# Shaping a minibinder against RuvC

The surface this binder covered on RuvC, the bacterial enzyme that cuts Holliday junctions, was mostly helical, with a loop between helices and the tip of a strand at one edge. The binder, a 65-residue miniprotein, laid two helices across it. Nothing here was measured: all structures and binding effects are computational predictions.

Target sequence: MRVIGIDPGLSATGYGIVESTGINRYAPIAYGTIRTSSKKDIASRLFSIYENLQAVMGTYSPDAAGIESIFIGKDPKNHLRIGEARGAIFVALKEHDIDVYEFSPVQVKKAITGYGAAEKAQVCFMVSRLLDIRSAVNEHVADALAIALSVLNQYAIERYGQHDRVTSR

Starting binder: RMTREQLREFQRSVAQRKAALQEYNRESRERGGGSREVLRREREQMREFREYQGEILRRLKESVQ

The predicted pose of the binder on its target:
Amino acid sequence: MRVIGIDPGLSATGYGIVESTGINRYAPIAYGTIRTSSKKDIASRLFSIYENLQAVMGTYSPDAAGIESIFIGKDPKNHLRIGEARGAIFVALKEHDIDVYEFSPVQVKKAITGYGAAEKAQVCFMVSRLLDIRSAVNEHVADALAIALSVLNQYAIERYGQHDRVTSR
Amino acid sequence: RMTREQLREFQRSVAQRKAALQEYNRESRERGGGSREVLRREREQMREFREYQGEILRRLKESVQ
Repeated sequence: MRVIGIDPGLSATGYGIVESTGINRYAPIAYGTIRTSSKKDIASRLFSIYENLQAVMGTYSPDAAGIESIFIGKDPKNHLRIGEARGAIFVALKEHDIDVYEFSPVQVKKAITGYGAAEKAQVCFMVSRLLDIRSAVNEHVADALAIALSVLNQYAIERYGQHDRVTSR
Repeated sequence: RMTREQLREFQRSVAQRKAALQEYNRESRERGGGSREVLRREREQMREFREYQGEILRRLKESVQ
């Protein structure tokens, strides 16, 4: 099973594609950052995010996607910009007609480290160790890969932990 | 249904995650020193890790053939 994780942002959108070959056996397939310039108008920036994600999904053909939920935090301006990027991303995902999973920051931290209060740096370290990535990756890629791993973790729980499962959307 | 081999693979993965968390905490202490408060938070984090992973593991064991 191959999944794409997406860390949305207007200036920088991270993506990470991870393939599962068994329970907790993962390989990184591709990852990167889609960057847009604040000197461009909003429509051009959103189209760039959409177009680049379409190309990535066309190349690697993921079976499912994960995206971080909107977290209403202390910075309403950043929240709005993330929402705009998410819109472009959802349109791209819909054109590929794949299942989309949403995760809160707490859920991602739990999926990677086992606890929801993990530091971002600790999550990044864990992602690198779980995927055996030896080169430095930026925070957007690390977050996107963590979201991809969260999808795979959720899928495994649904297949094997059926006692208390609520159907994932 | 989970096979015993799949359960062992999951258990191995949990051990690998635990080792990676402990490595991160050790390296963090080497950079910034190990105050009593830092060590207390690390113990709390490891307790929550064990509780979370332990709950999943318990449920998976109930599904073994």

Each candidate was made from the running best and compared with it.

## M2->I and Y52->Q

The binder's M2, in its opening loop, rested on target Y160, while Y52 in helix 2 lay against target K110 and G114. The predicted verdict on the pair was an improvement, and both mutations were carried forward.

I2 kept Y160 and reached target I23, whereas Q52 only grazed the tyrosine's old partners. Elsewhere, binder Y24 gained a hydrogen bond to target E119. The isoleucine's extra nonpolar contact may have helped, but neither mutation was tested alone.

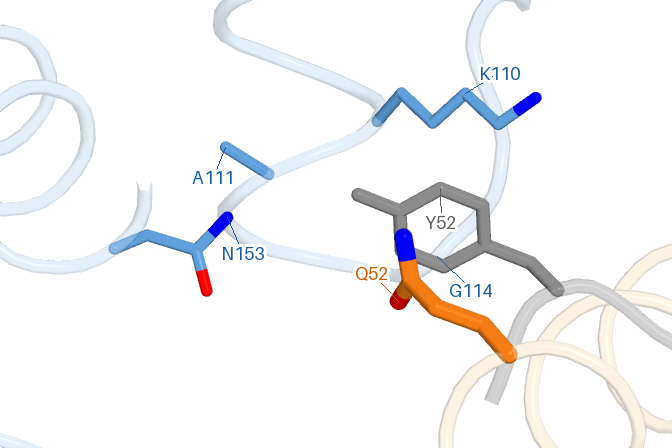
Y52->Q near target K110, G114 and N153, with the old side chain gray, the new one orange and target residues blue. Throughout, dashed lines are the polar contacts of just the one model drawn; the discussion ignores those that don't recur across predictions.

## A20->F and R41->Y

In helix 1, A20 touched target M126 and R129; in helix 2, R41 had no steady partner. With these mutations, the model suggested, the binder may well bind far more avidly. Both were kept.

F20 extended the alanine's contacts to target L130. Y41 settled against target Y115, A118, E119 and Q122, hydrogen bonding to Q122 and the E119 backbone. The rings probably covered surface that had gone unused, though their shares of the gain are unknown.

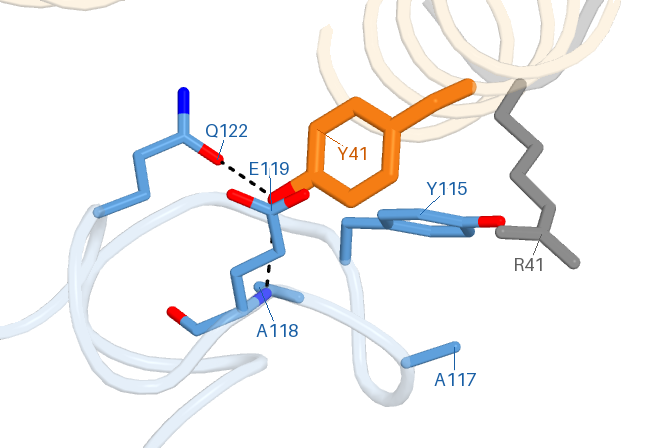
R41->Y beside target Y115, A118, E119 and Q122.

## Q45->N

Q45, in the binder's helix 2, leaned on target Y115 and hydrogen bonded to Q122. The variant's predicted affinity sank far below the running best, and it was dropped.

N45 still touched Y115 but lost the hydrogen bond. Asparagine carries the same amide on a chain one carbon shorter, so reach was the likely problem.

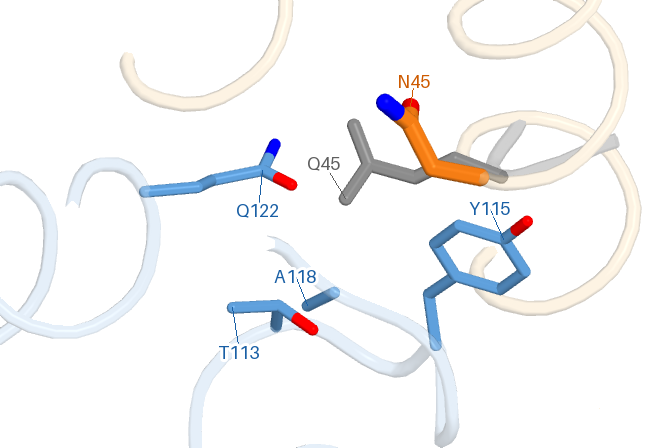
Q45->N among target T113, Y115 and Q122.

## L60->F

Near the end of helix 2, L60 contacted target Y160. Phenylalanine here was expected to raise affinity, and it joined the running best.

F60 touched target I157 and G161 as well as Y160, and binder I56 picked up I157 too. The broader ring seemed to cover this largely nonpolar patch better than leucine had.

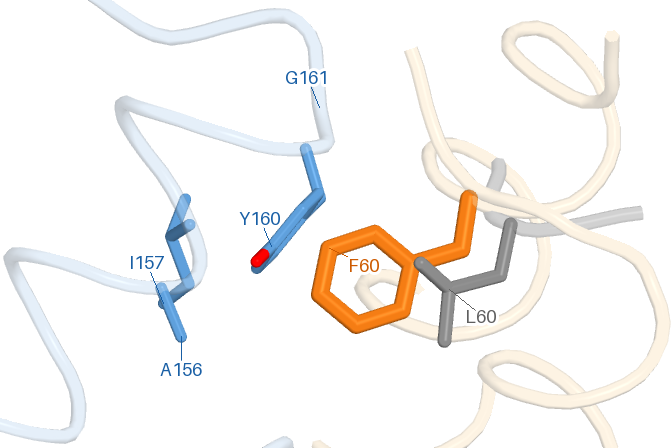
L60->F against target I157, Y160 and G161.

## R17->F and F49->I

R17 in helix 1 hydrogen bonded to the target's A111 backbone and touched M126. F49 in helix 2 sat on target G114. The calculation placed this candidate far below the running best, and it was discarded.

The model could not dock it reliably, leaving no new contacts to read. Possibly a rigid ring fitted poorly at 17, or branched isoleucine could not lie against the glycine as phenylalanine had.

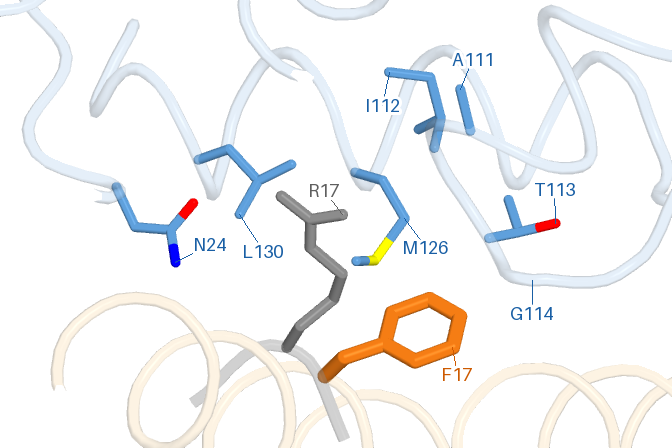
R17->F, overlaid on the earlier design's pose, near target A111, M126 and L130.

## R1->A, F20->Y, L21->A and Y41->L

The binder's R1 only brushed target R159 and Y160. F20 covered M126, R129 and L130, L21 touched T113 and M126, and Y41 bonded to E119 and Q122. In sum, the prediction was a large setback, so none was kept.

A1 grazed target D164, and Y20 retained the phenylalanine's partners. However, A21 lost T113 and L41 was left skimming Y115. The smaller side chains at 21 and 41 were the likeliest culprits.

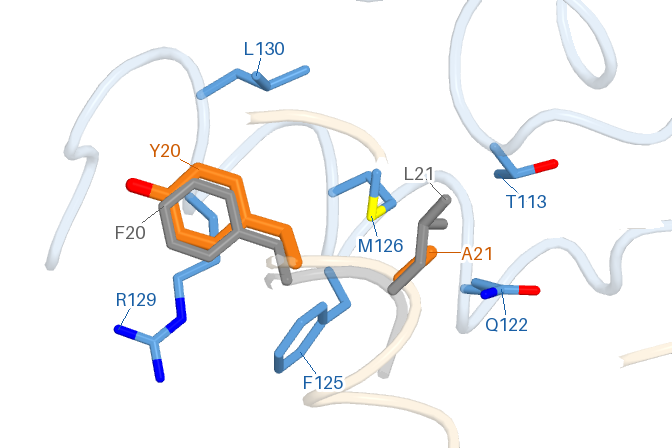
F20->Y and L21->A near target T113, M126, R129 and L130.

## Y41->Q and S63->H

Y41 lay along the target's Y115 loop, and S63, near the binder's end, hydrogen bonded to the target's Y160 backbone. With these changes, the modelled binder may well bind much less avidly. The running best stood.

Q41 found no lasting contact, and H63 touched target Q162 without a hydrogen bond. Glutamine can form such bonds, but probably needed tyrosine's length and flat face to engage this loop.

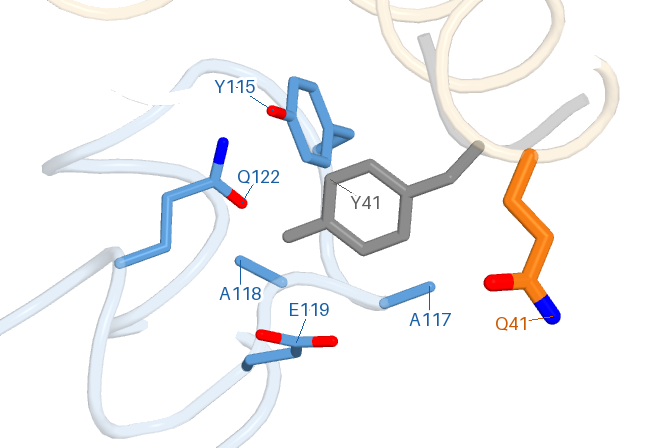
Y41->Q beside target Y115, E119 and Q122.

## Y24->L, E44->V, I56->M and E62->M

Y24 in helix 1 hydrogen bonded to target E119 and lay on A121, Q122 and F125. In helix 2, E44 bonded to target Y115, I56 touched I157, and E62 had no regular partner. Computed affinity fell far below the running best, and the candidate was set aside.

No trustworthy binding arrangement emerged. Removing the hydrogen-bonding groups at 24 and 44 was a plausible cause, though untested separately.

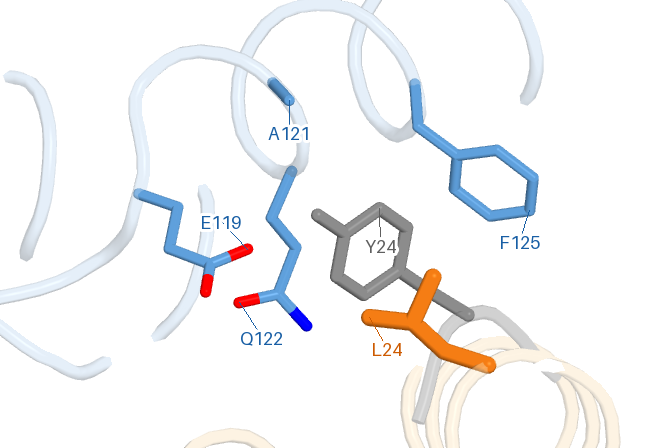
Y24->L, overlaid on the earlier design's pose, near target E119, A121, Q122 and F125.

## E44->D, Q45->L, E48->G and S63->M

The binder's E44, Q45 and E48 all touched target Y115. E44 hydrogen bonded to it, Q45 to Q122, and S63 to the Y160 backbone. These mutations were expected to lower affinity sharply and went no further.

D44, L45 and M63 stayed in contact but lost those bonds, and G48 barely met target G114. Contact alone apparently could not replace the polar links, and glycine may also have loosened the helix.

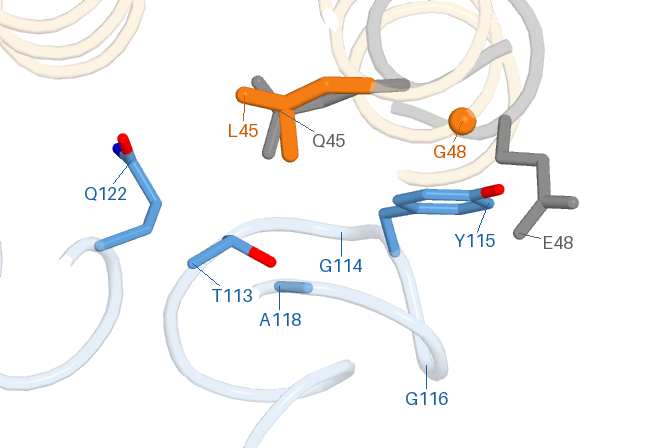
Q45->L and E48->G near target G114, Y115 and Q122.

## R17->Q, E48->S, Q52->Y and S63->N

The binder's R17, Q52 and S63 hydrogen bonded to the target backbone at A111, K110 and Y160 respectively, while E48 rested on Y115. The prediction put this candidate above the running best, and all four mutations were adopted.

S48 bonded to the target's G114 backbone, as did the backbone of binder F49. The restored Y52 covered K110 and G114 and bonded to N153, and N63 bonded to the Q162 backbone. Q17 hardly touched the target, so arginine's bond was evidently dispensable here. A closer fit around G114 may explain the gain, but no single mutation can claim it.

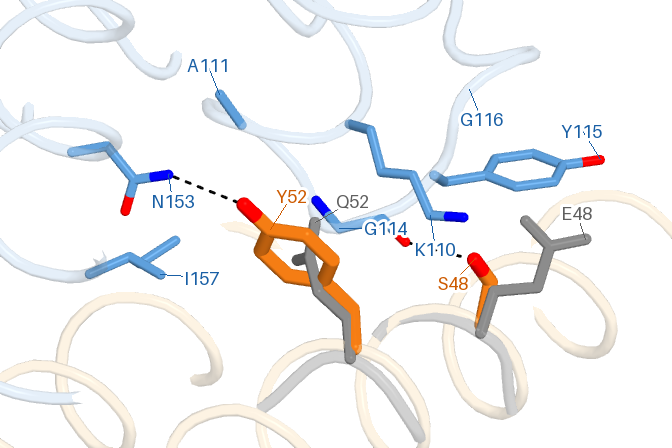
Q52->Y and E48->S around target K110, G114, Y115 and N153.

## E23->N, Y24->I, N25->L and F49->D

In helix 1, E23 touched target F125 and formed a salt bridge with R129, Y24 bonded to E119, and N25 brushed Q122. In helix 2, F49 lay on G114. The computed result was a severe setback, and the candidate was rejected.

The model gave no dependable complex. Losing the salt bridge and both rings, while putting a charge beside G114, offered several possible causes.

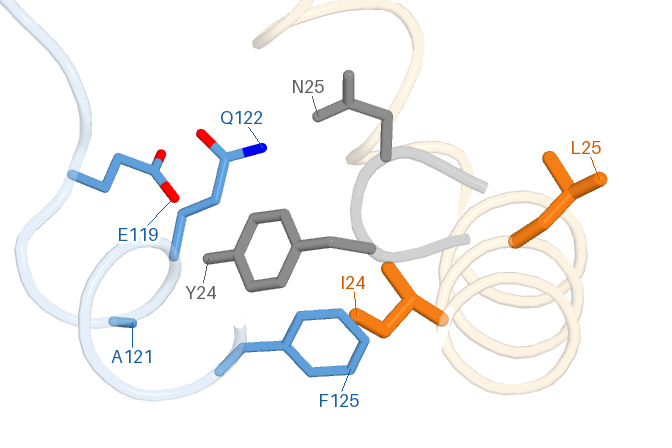
Y24->I and N25->L, overlaid on the earlier design's pose, near target E119, Q122 and F125.

## E27->L

E27, in the binder's helix 1, made only glancing contact with target F125. With leucine there, the binder was predicted to bind far less avidly, so glutamate stayed.

The variant could not be placed on the target with confidence. So faint an original contact did not explain so large a loss.

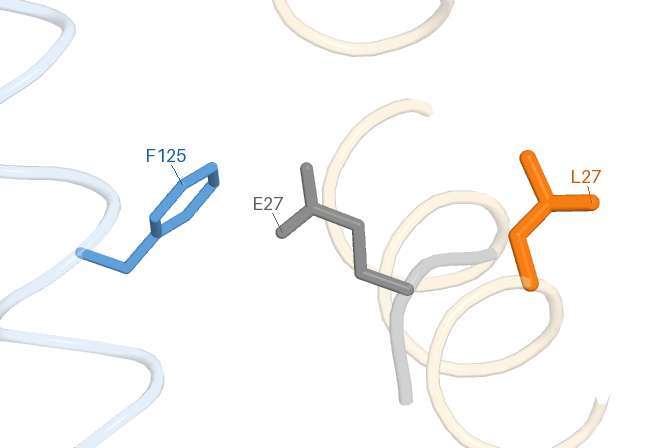
E27->L beside target F125.

## F10->W, S13->V, F20->L and Y24->F

Along helix 1, F10 touched target I23, S13 hydrogen bonded to N24, F20 covered the M126 patch, and Y24 bonded to E119. The variant's modelled affinity dropped below the running best, and it was not kept.

W10 shifted to target N24 and A156, while L20 kept the old partners and added F125. V13 and F24 stayed in contact but lost their hydrogen bonds, suggesting that the missing hydroxyls contributed.

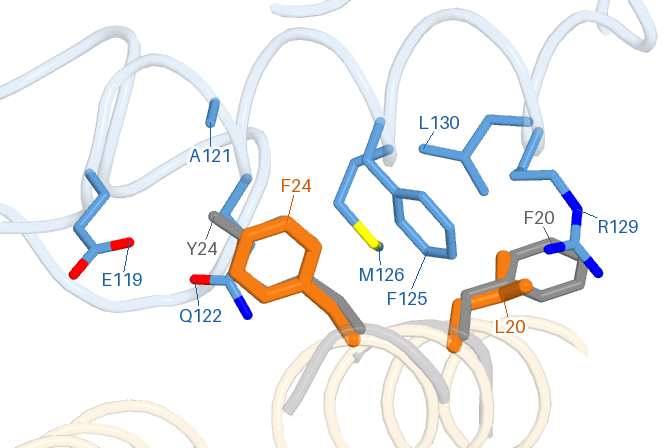
Y24->F and F20->L along target E119, F125, M126 and R129.

## E23->S, Y24->W, Y41->I and Y52->S

The binder's E23 paired with target R129, and Y24, Y41 and Y52 each combined ring contacts with hydrogen bonding, to E119, Q122 and N153 respectively. Replacing them was expected to cut affinity steeply, and the running best remained.

S23 lost the salt bridge, W24 kept its packing without the bond, I41 held only Y115, and S52 lost steady contact. The losses probably added up.

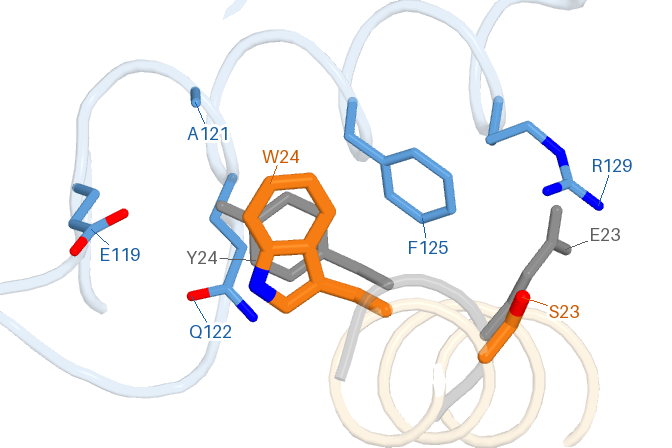
Y24->W and E23->S near target E119, F125 and R129.

## R59->Q

R59, late in helix 2, touched target G161. The calculation placed glutamine about level with the running best, and arginine was retained.

Q59 kept G161 and bonded to the Q162 backbone, but binder E62 lost its hydrogen bond to target H163. The changes may simply have cancelled out.

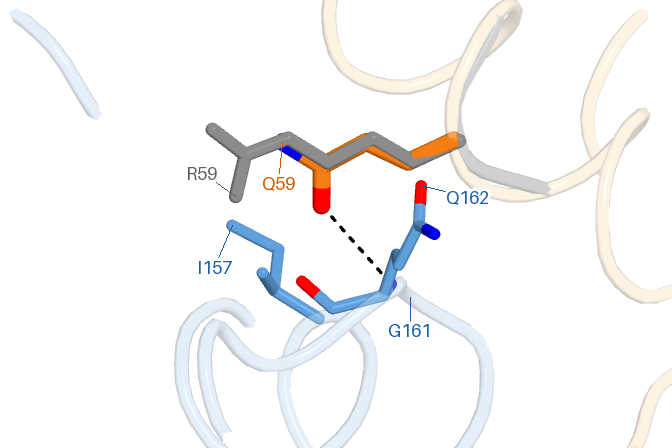
R59->Q near target I157, G161 and Q162.

## F20->Y, E44->Y, Q45->E and F49->M

The binder's F20 covered target M126, R129 and L130, E44 and Q45 bonded to Y115 and Q122, and F49 sat on G114. The forecast was a major setback, and these mutations were left behind.

No convincing docked structure was found. Y20 had preserved its contacts in an earlier candidate, which tentatively pointed to the helix 2 changes.

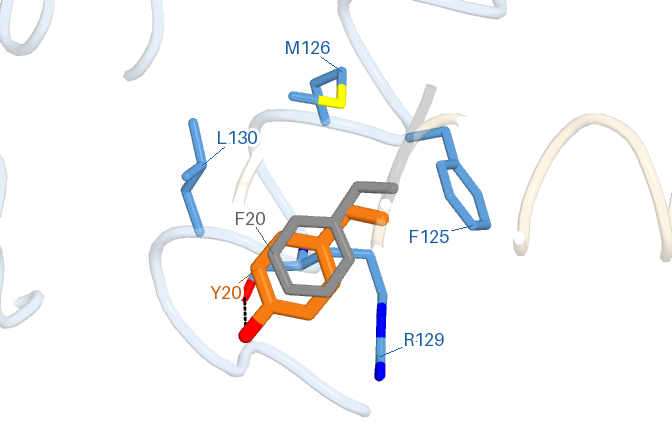
F20->Y near target F125, M126, R129 and L130.

## What this target wants from a binder

The overall best was the tenth candidate, carrying M2->I, R17->Q, A20->F, R41->Y, E48->S, L60->F and S63->N, with Y52 restored. It had a confidently modelled interface and was predicted to bind far better than the start.

Final binder: RITREQLREFQRSVAQQKAFLQEYNRESRERGGGSREVLRYEREQMRSFREYQGEILRRFKENVQ

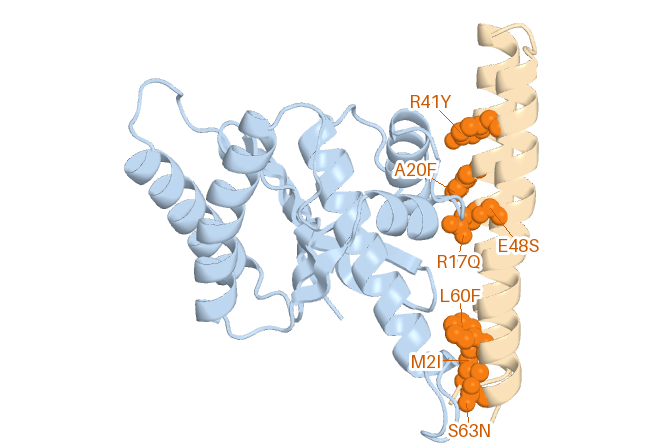
The final complex, with the target pale blue, the binder pale orange and side chains that differ from the start as orange spheres.

The predictions favored tyrosines at binder positions 24, 41 and 52, where a ring could cover the surface while hydrogen bonding to target E119, Q122 or N153. They favored nonpolar bulk elsewhere: F20 and L21 over M126, F49 on G114, and F60 on I157 and Y160. Much of this evidence came from grouped mutations; the preferences for F60 and Q45 were isolated.

Polar residues seemed to need the right reach: glutamine at 45 for target Q122, glutamate at 44 for Y115 and at 23 for R129, and serine at 48 for the G114 backbone. Position 59 tolerated either arginine or glutamine. The predictions argued against shortening Q45, replacing the rings at 24, 41 or 49, stripping hydrogen-bonding groups, or putting leucine at 27, however little that position appeared to touch.